This site on a NUDIX domain-containing protein from Laceyella poses a problem of mixed chemistry. Aromatic and aliphatic side chains lie among arginines and carboxylates, across a helix and nearby loops, so a binder must cover nonpolar surface without stranding charges away from water.

Target sequence: MVFGDSKTCSFVVVGVHVLAVNEKGQVLLKQNGDRWEVPGSLLELGEELEDAARRGFFEETGLVMGSMRLVGVFSGKKYLFQFDDEQAYLVTAVYATSEIYGDFLEANRIQYFNLSQIPTVTEKTHLDFIERLRKQSLPGVCQ

Starting nanobody: EVQLVESGGGLVQAGGSLRLSCVASGITLSNDMLAWYRQPPGNERDWVATIYYDRTVYADSVKGRFTVSRDNAKNTLYLQMNSLEPEDTATYYCWDFTHPIWGQGTLVTVSS

The predicted pose of the binder on its target:
């Protein structure tokens, strides 16, 4: 949904992100320029969220995920992005998977990181995704 | 009704080849992310290969021996299996991640 005139477009986009965690508990990040990011994509028209998550993850990493679970949906002021003469409001569904198959598409730009050693140049909103996953994995938290 | 029907399995000697087919009805496979899985006797299903548009990805255990492909005109997914090993013995299933329905599978038995 876009509000305002076409010159100062404000619109809402829906995204997906995937926290892929290996057997060592490390999270997969993809480098974009000098910044590390959680793999993700924007939802395409008519696409289901889980399909978008699997597609985006495959397109960005070359990896296939099996089962996934919803970590949470993220929204709010942190997800207002201004670039040039446009403003976008991202609402993003974040999924987690530990069923990861295949080889990296571009191995020098995709790495697993210990949750205690996430690069300082990681996208700030994506740190919220990682922290939410960490809290869900705490001992004593269950169904 | 959406159906995936696997065929082409059978008994083959180690070092031999088989070509599996998966014909879809009720859906169109083109553009979907498609995969082959296999279930060895007494074990869980394991991922084998994935095709999405013109990209293919393979499990390490089959890389270089298996080739996944599709024929959109026939609405069919293929798995060419060469240099078969006894460890490849399994029931093979095709999978469309957009339409998650399992077929009956096709049994491949590789004898030593």
């Amino acid at each position: 949904m876009v509000f305002g005139d076409s010159k100062t477009c404000s619109f809402v986009v829906v995204g997906v992100h995937v926290l892929a965690v290996n057997e060592k508990g490390q999270v997969l990040l993809k480098q974009n320029g000098d910044r590390w990011e959680v793999p993700g994509s924007l939802l395409e028209l008519g696409e289901e969220l889980e399909d978008a998550a699997r597609r985006g993850f495959f397109e960005e990493t070359g990896l296939v995920m099996g089962s996934m679970r919803l970590v949470g949906v993220f929204s709010g002021k942190k997800y207002l992005f201004q670039f040039d003469d446009e403003q976008a409001y991202l609402v993003t569904a974040v999924y987690a998977t530990s069923e990861i198959y295949g080889d990296f598409l571009e191995a020098n730009r995709i790495q697993y990181f210990n949750l205690s050693q996430i690069p300082t140049v990681t996208e700030k909103t994506h740190l919220d995704f990682i922290e939410r996953l960490r809290k869900q994995s705490l001992p004593g938290v269950c169904q | 009704e959406v159906q995936l029907v696997e065929s082409g399995g059978g008994l083959v000697q180690a070092g031999g080849s088989l070509r599996l087919s998966c014909v879809a009805s009720g859906i169109t496979l083109s553009n979907d992310m498609l995969a082959w899985y296999r279930q060895p006797p007494g074990n869980e299903r394991d991922w084998v290969a994935t095709i999405y548009y013109d990209r293919t990805v393979y499990a390490d255990s089959v890389k270089g021996r298996f080739t996944v492909s599709r024929d959109n005109a026939k609405n069919t997914l293929y798995l060419q299996m060469n240099s078969l090993e006894p460890e490849d013995t399994a029931t093979y299933y095709c999978w469309d991640f957009t339409h998650p329905i399992w077929g009956q599978g096709t049994l491949v038995t590789v004898s030593s």

Numbering runs sequentially along each chain, not by an antibody scheme, and both chains have an R55. All structures and binding effects here are computed predictions, with no experiment behind them. Each variant mutates the incumbent, the best nanobody so far, and is compared with it.

## Variant 1: position 52

The mutation is Y to K at position 52 in CDR2, where the tyrosine rests against target R55 and F58. It is predicted to diminish binding sharply. No reliable pose emerges; plausibly, lysine gives up ring packing and brings a positive charge near the target arginine.

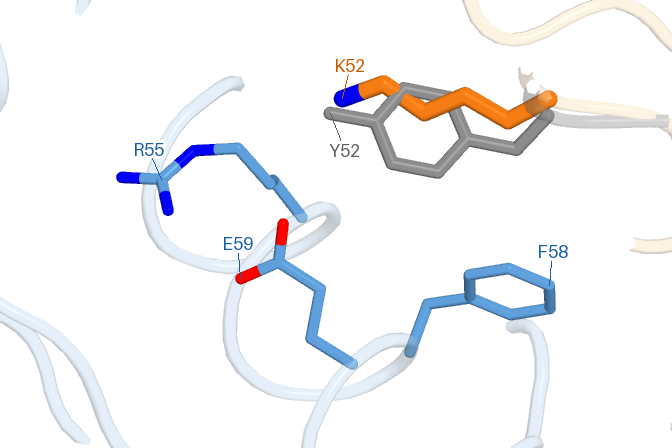
Y to K at position 52 overlaid on the earlier pose, with the old side chain gray, the new one orange, and target R55, F58 and E59 blue. Throughout, dashed lines are the polar contacts of just the one model drawn; a bond that most other predictions lack is treated as absent in the text.

## Variant 2: position 52

Y to W at position 52 replaces the same ring beside target R55 and F58. Predicted binding is greatly diminished, and the nanobody's placement becomes uncertain. Aromatic character alone seems insufficient, perhaps because the indole is too bulky.

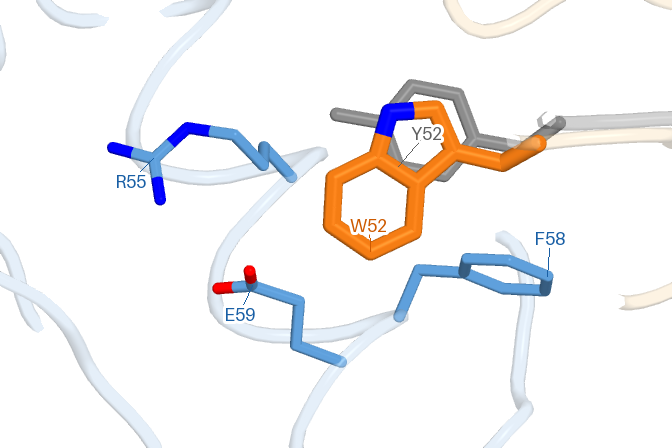
Y to W at position 52, with target R55, F58 and E59.

## Variant 3: positions 55 and 56

R to K at position 55 accompanies T to A at position 56, both in CDR2. The arginine touches target F58 and L105, while the threonine has no lasting contact. The pair is predicted to diminish binding severely. No dependable pose results despite the conserved charge, and this variant cannot apportion the loss.

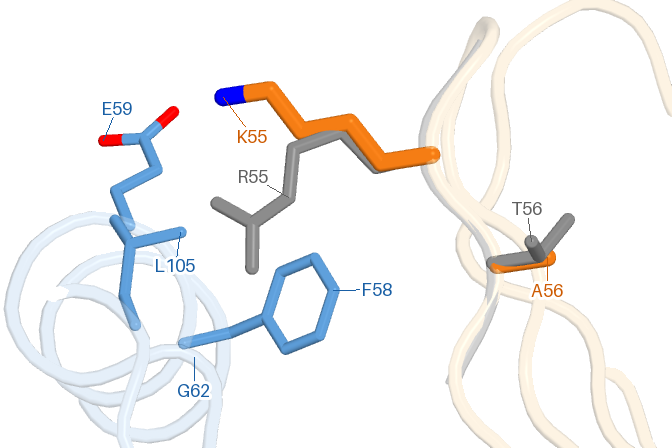
R to K at position 55 and T to A at position 56 overlaid on the earlier pose, with target F58, E59, G62 and L105.

## Variant 4: positions 52 and 98

Y to R at position 52 comes with T to P at position 98 in CDR3. The tyrosine meets target R55 and F58, and the threonine grazes target D51. Modelled binding diminishes steeply, leaving no trustworthy pose. Losing the tyrosine could suffice, though proline may also distort CDR3.

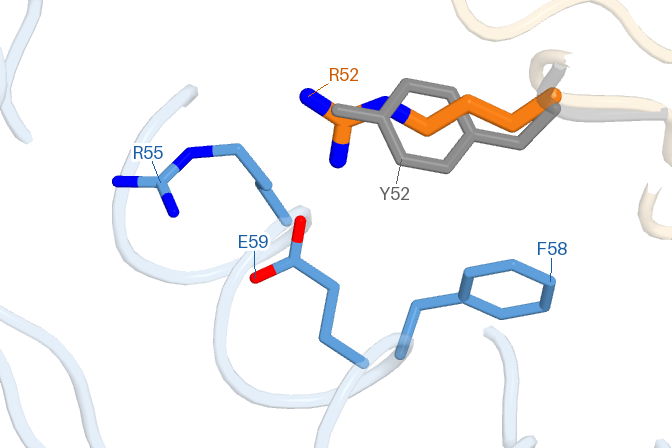
Y to R at position 52 overlaid on the earlier pose, with target R55, F58 and E59.

## Variant 5: position 97

F to D at position 97 changes a CDR3 ring lying against target R54 and V64. This is predicted to diminish binding heavily, and the complex has no clear geometry. Aspartate could in principle pair with the arginine, but this patch probably favors nonpolar cover over the valine and the arginine's stem.

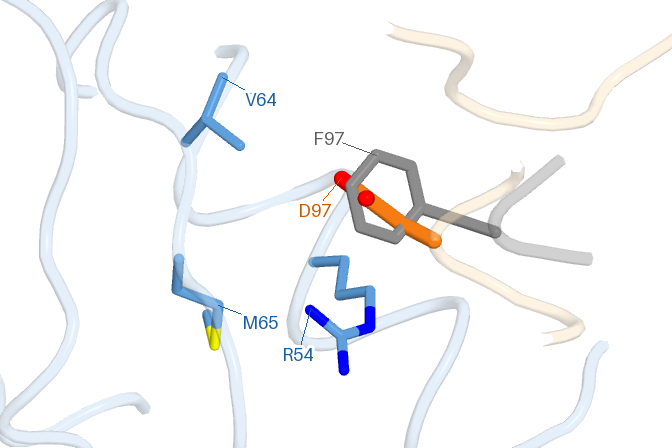
F to D at position 97, with target R54, V64 and M65.

## Variant 6: positions 55 and 98

R to E at position 55 joins T to H at position 98. The arginine contacts target F58 and L105, and the threonine brushes target D51. Together they are predicted to diminish binding greatly. Without a reliable pose, the charge reversal near target E59 is a plausible cause but not an isolated one.

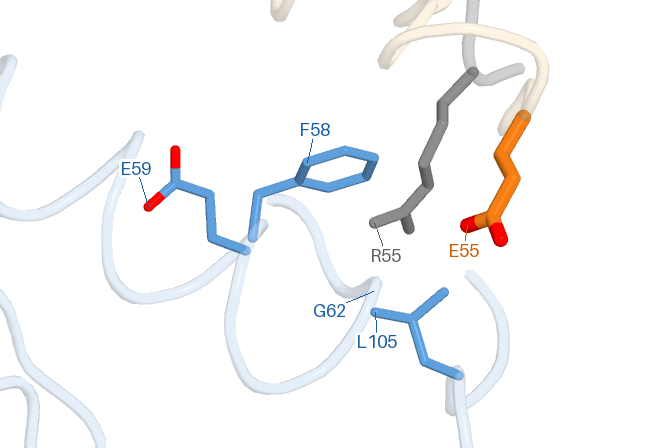
R to E at position 55, with target F58, E59, G62 and L105.

## Variant 7: positions 29 and 98

L to I at position 29 in CDR1 is paired with T to N at position 98. The leucine has no persistent target contact, and the threonine only just reaches target D51. The pair is predicted to boost binding and enters the incumbent.

Binder N98 now sits against target D51, I29 stays off the interface, and binder R55 loses its contact with target L105. A polar amide may suit the aspartate's surroundings, although neither mutation is tested alone.

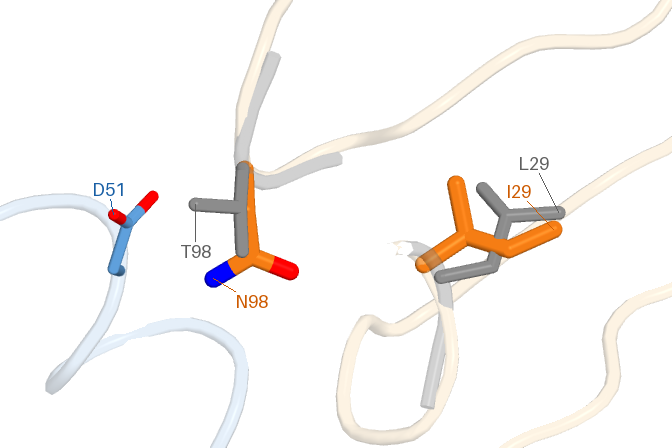
T to N at position 98 and L to I at position 29, with target D51.

## Variant 8: position 30

S to E at position 30 alters a CDR1 residue with no regular target partner. Predicted binding is boosted, and the mutation is carried forward. The glutamate finds no steady partner either, so contacts do not explain the gain.

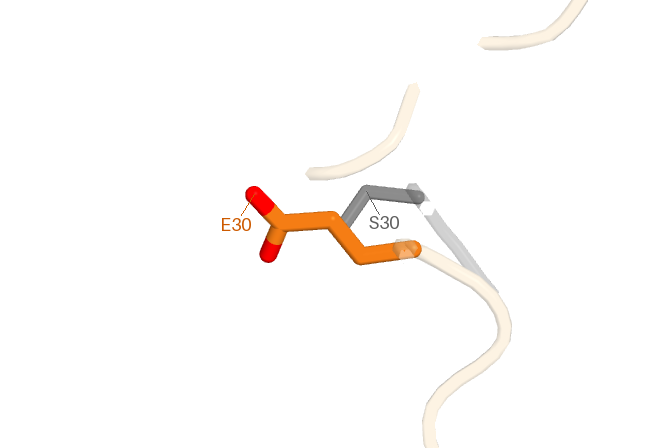
S to E at position 30, with no target residue near enough to draw.

## Variant 9: position 56

T to A at position 56 now appears alone, at a residue without sustained target contact. It is predicted to diminish binding and is dropped. Alanine also stays clear, while binder R55 gains a hydrogen bond to the backbone of target F58. The branched threonine may support the shape of CDR2; an added hydrogen bond evidently guarantees no overall benefit.

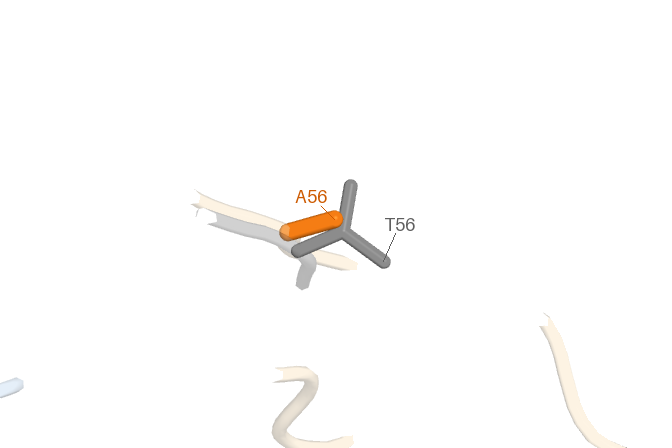
T to A at position 56, with no target residue near enough to draw.

## Variant 10: position 55

R to Y at position 55 replaces the arginine lying on target F58. Computed binding is sharply diminished, with no convincing pose. A rigid, neutral ring apparently cannot substitute for arginine's long chain and charged tip.

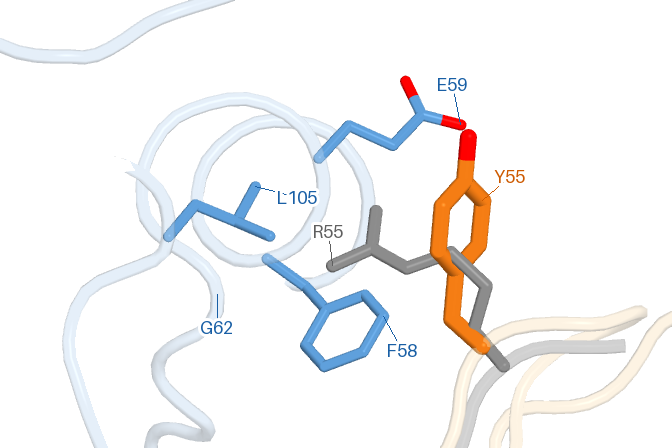
R to Y at position 55, with target F58, E59, G62 and L105.

## Variant 11: positions 31 and 54

N to G at position 31 in CDR1 accompanies D to E at position 54 in CDR2. Neither original residue consistently touches the target. Predicted binding is essentially unchanged, so the incumbent stands. The replacements also lack steady contacts, which may explain the tolerance.

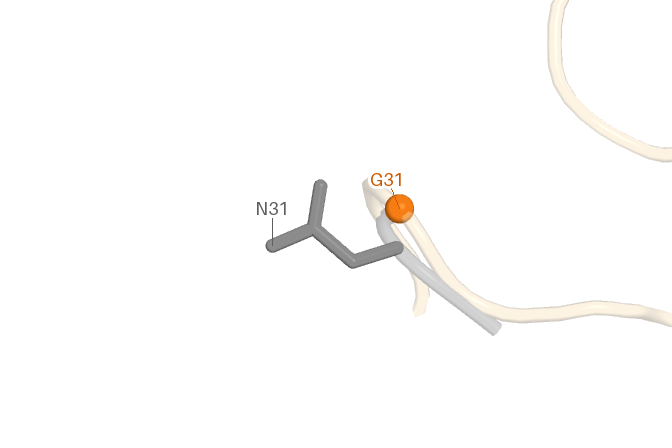
N to G at position 31, with no target residue near enough to draw.

## Variant 12: position 55

R to I at position 55 puts a branched hydrocarbon where arginine meets target F58. The change is predicted to diminish binding severely. The pose becomes uncertain, suggesting that hydrophobicity cannot replace arginine's reach or its guanidinium group.

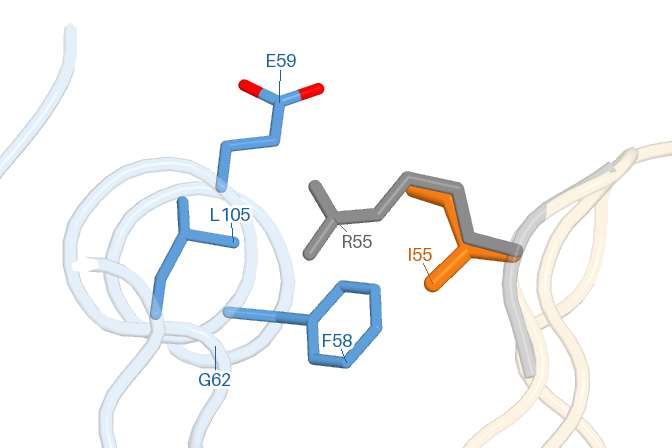
R to I at position 55 overlaid on the earlier pose, with target F58, E59, G62 and L105.

## Variant 13: position 31

N to G at position 31, now on its own, removes a side chain with no stable target contact. Modelled binding holds about level, and the mutation is not kept. Glycine likewise makes no lasting contact. Read with variant 11, this suggests that the mutation at binder position 54 also matters little.

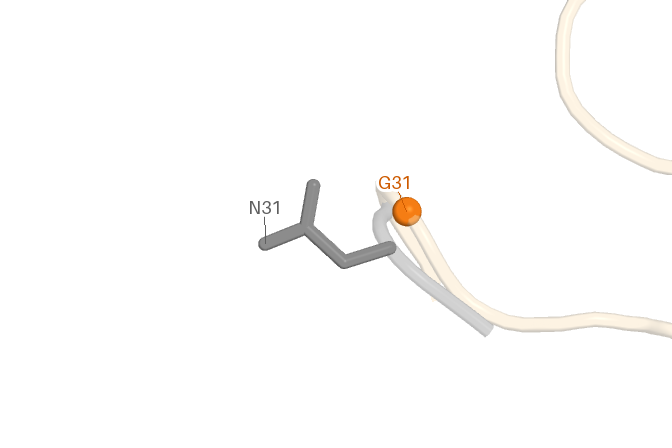
N to G at position 31, with no target residue close enough to show.

## Variant 14: positions 55 and 97

R to K at position 55 is combined with F to S at position 97. The arginine contacts target F58, and the phenylalanine covers target R54 and V64. Predicted binding diminishes greatly, and no credible pose remains. Either mutation could be responsible, since lysine lacks the flat guanidinium and serine lacks the ring.

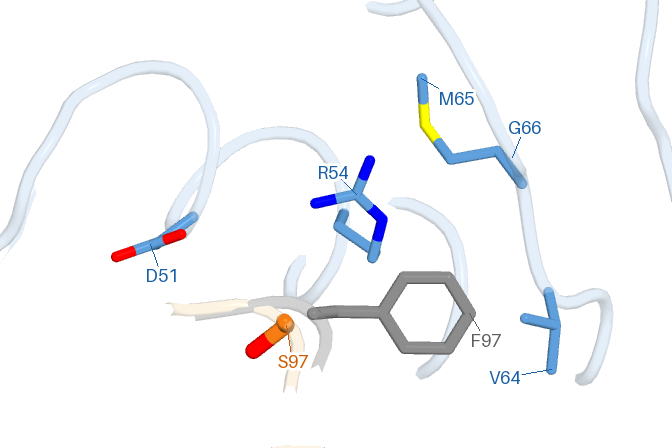
F to S at position 97 overlaid on the earlier pose, with target D51, R54, V64, M65 and G66.

## Variant 15: positions 55 and 97

R to A at position 55 and F to P at position 97 change the same partners of target F58, R54 and V64. The combination is expected to diminish binding steeply. The nanobody cannot be placed reliably, possibly because both side chains shrink and proline constrains CDR3.

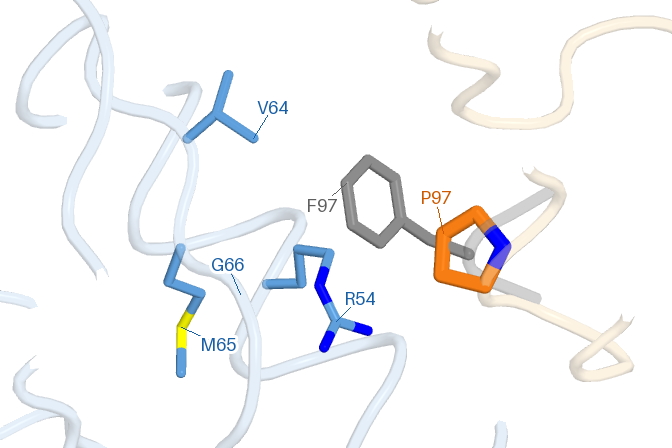
F to P at position 97 overlaid on the earlier pose, with target R54, V64, M65 and G66.

## Variant 16: position 100

P to E at position 100 changes a CDR3 residue with no enduring target contact. It is predicted to boost binding and joins the incumbent. The glutamate also stays off the interface. Altered loop flexibility or charge might contribute, but the contacts offer no explanation.

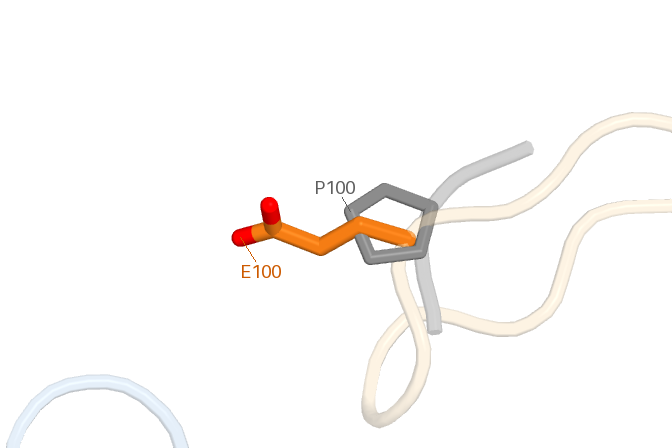
P to E at position 100, with no target residue close enough to show.

## Variant 17: position 52

Y to S at position 52 keeps a hydroxyl but removes the ring touching target R55 and F58. Binding is predicted to diminish sharply, and the incumbent stays. No dependable pose emerges. Together with the lysine and tryptophan variants, this points to a need for tyrosine's particular size and shape.

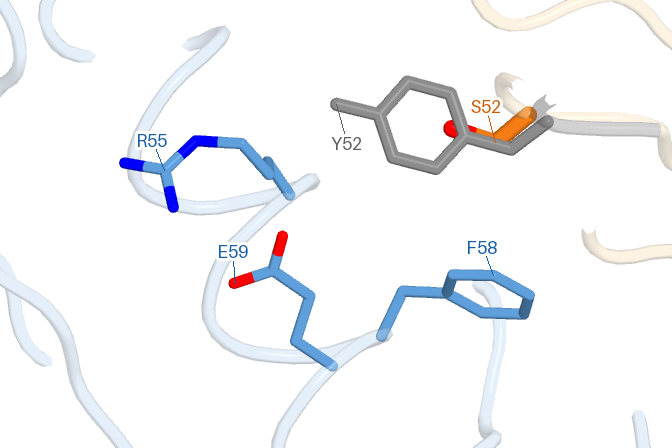
Y to S at position 52, with target R55, F58 and E59.

## What the target favors

The best design comes from variant 16 and carries L to I at position 29, S to E at position 30, T to N at position 98 and P to E at position 100. Its predicted binding is far better than the starting nanobody's, though confidence in the modelled interface is only moderate.

Final sequence: EVQLVESGGGLVQAGGSLRLSCVASGITIENDMLAWYRQPPGNERDWVATIYYDRTVYADSVKGRFTVSRDNAKNTLYLQMNSLEPEDTATYYCWDFNHEIWGQGTLVTVSS

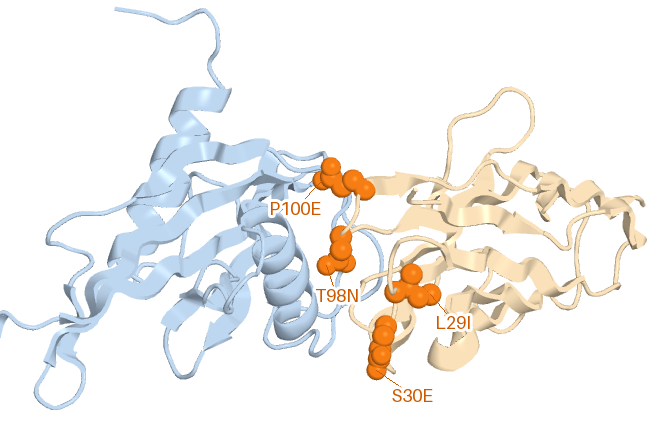
The whole final complex, with the target pale blue, the binder pale orange and side chains that differ from the start as orange spheres.

The predictions favor keeping three binder side chains: tyrosine at 52 against target R55 and F58, arginine at 55 against target F58, and phenylalanine at 97 over target R54 and V64. Every variant that alters one of them fares far worse, although only aspartate is tested alone at 97.

Around this core, binder M33 meets target R54 and F58, binder V57 meets target F58, and binder T50 meets target V64. Framework Y37 and W47 lie against target Y101, with W47 also reaching target G102. Binder K63 forms a salt bridge with target D103, which also has the like-charged binder D60 nearby. None of these binder positions is mutated, so their preferences remain open.

The predicted gains come from the rim and beyond: asparagine at binder position 98 beside target D51, introduced with isoleucine at 29, and glutamates at 30 and 100 that have no steady target contact. The predictions therefore favor retaining these and binder T56, exploring peripheral loop positions, and avoiding changes to the size, shape or charge of binder Y52, R55 and F97.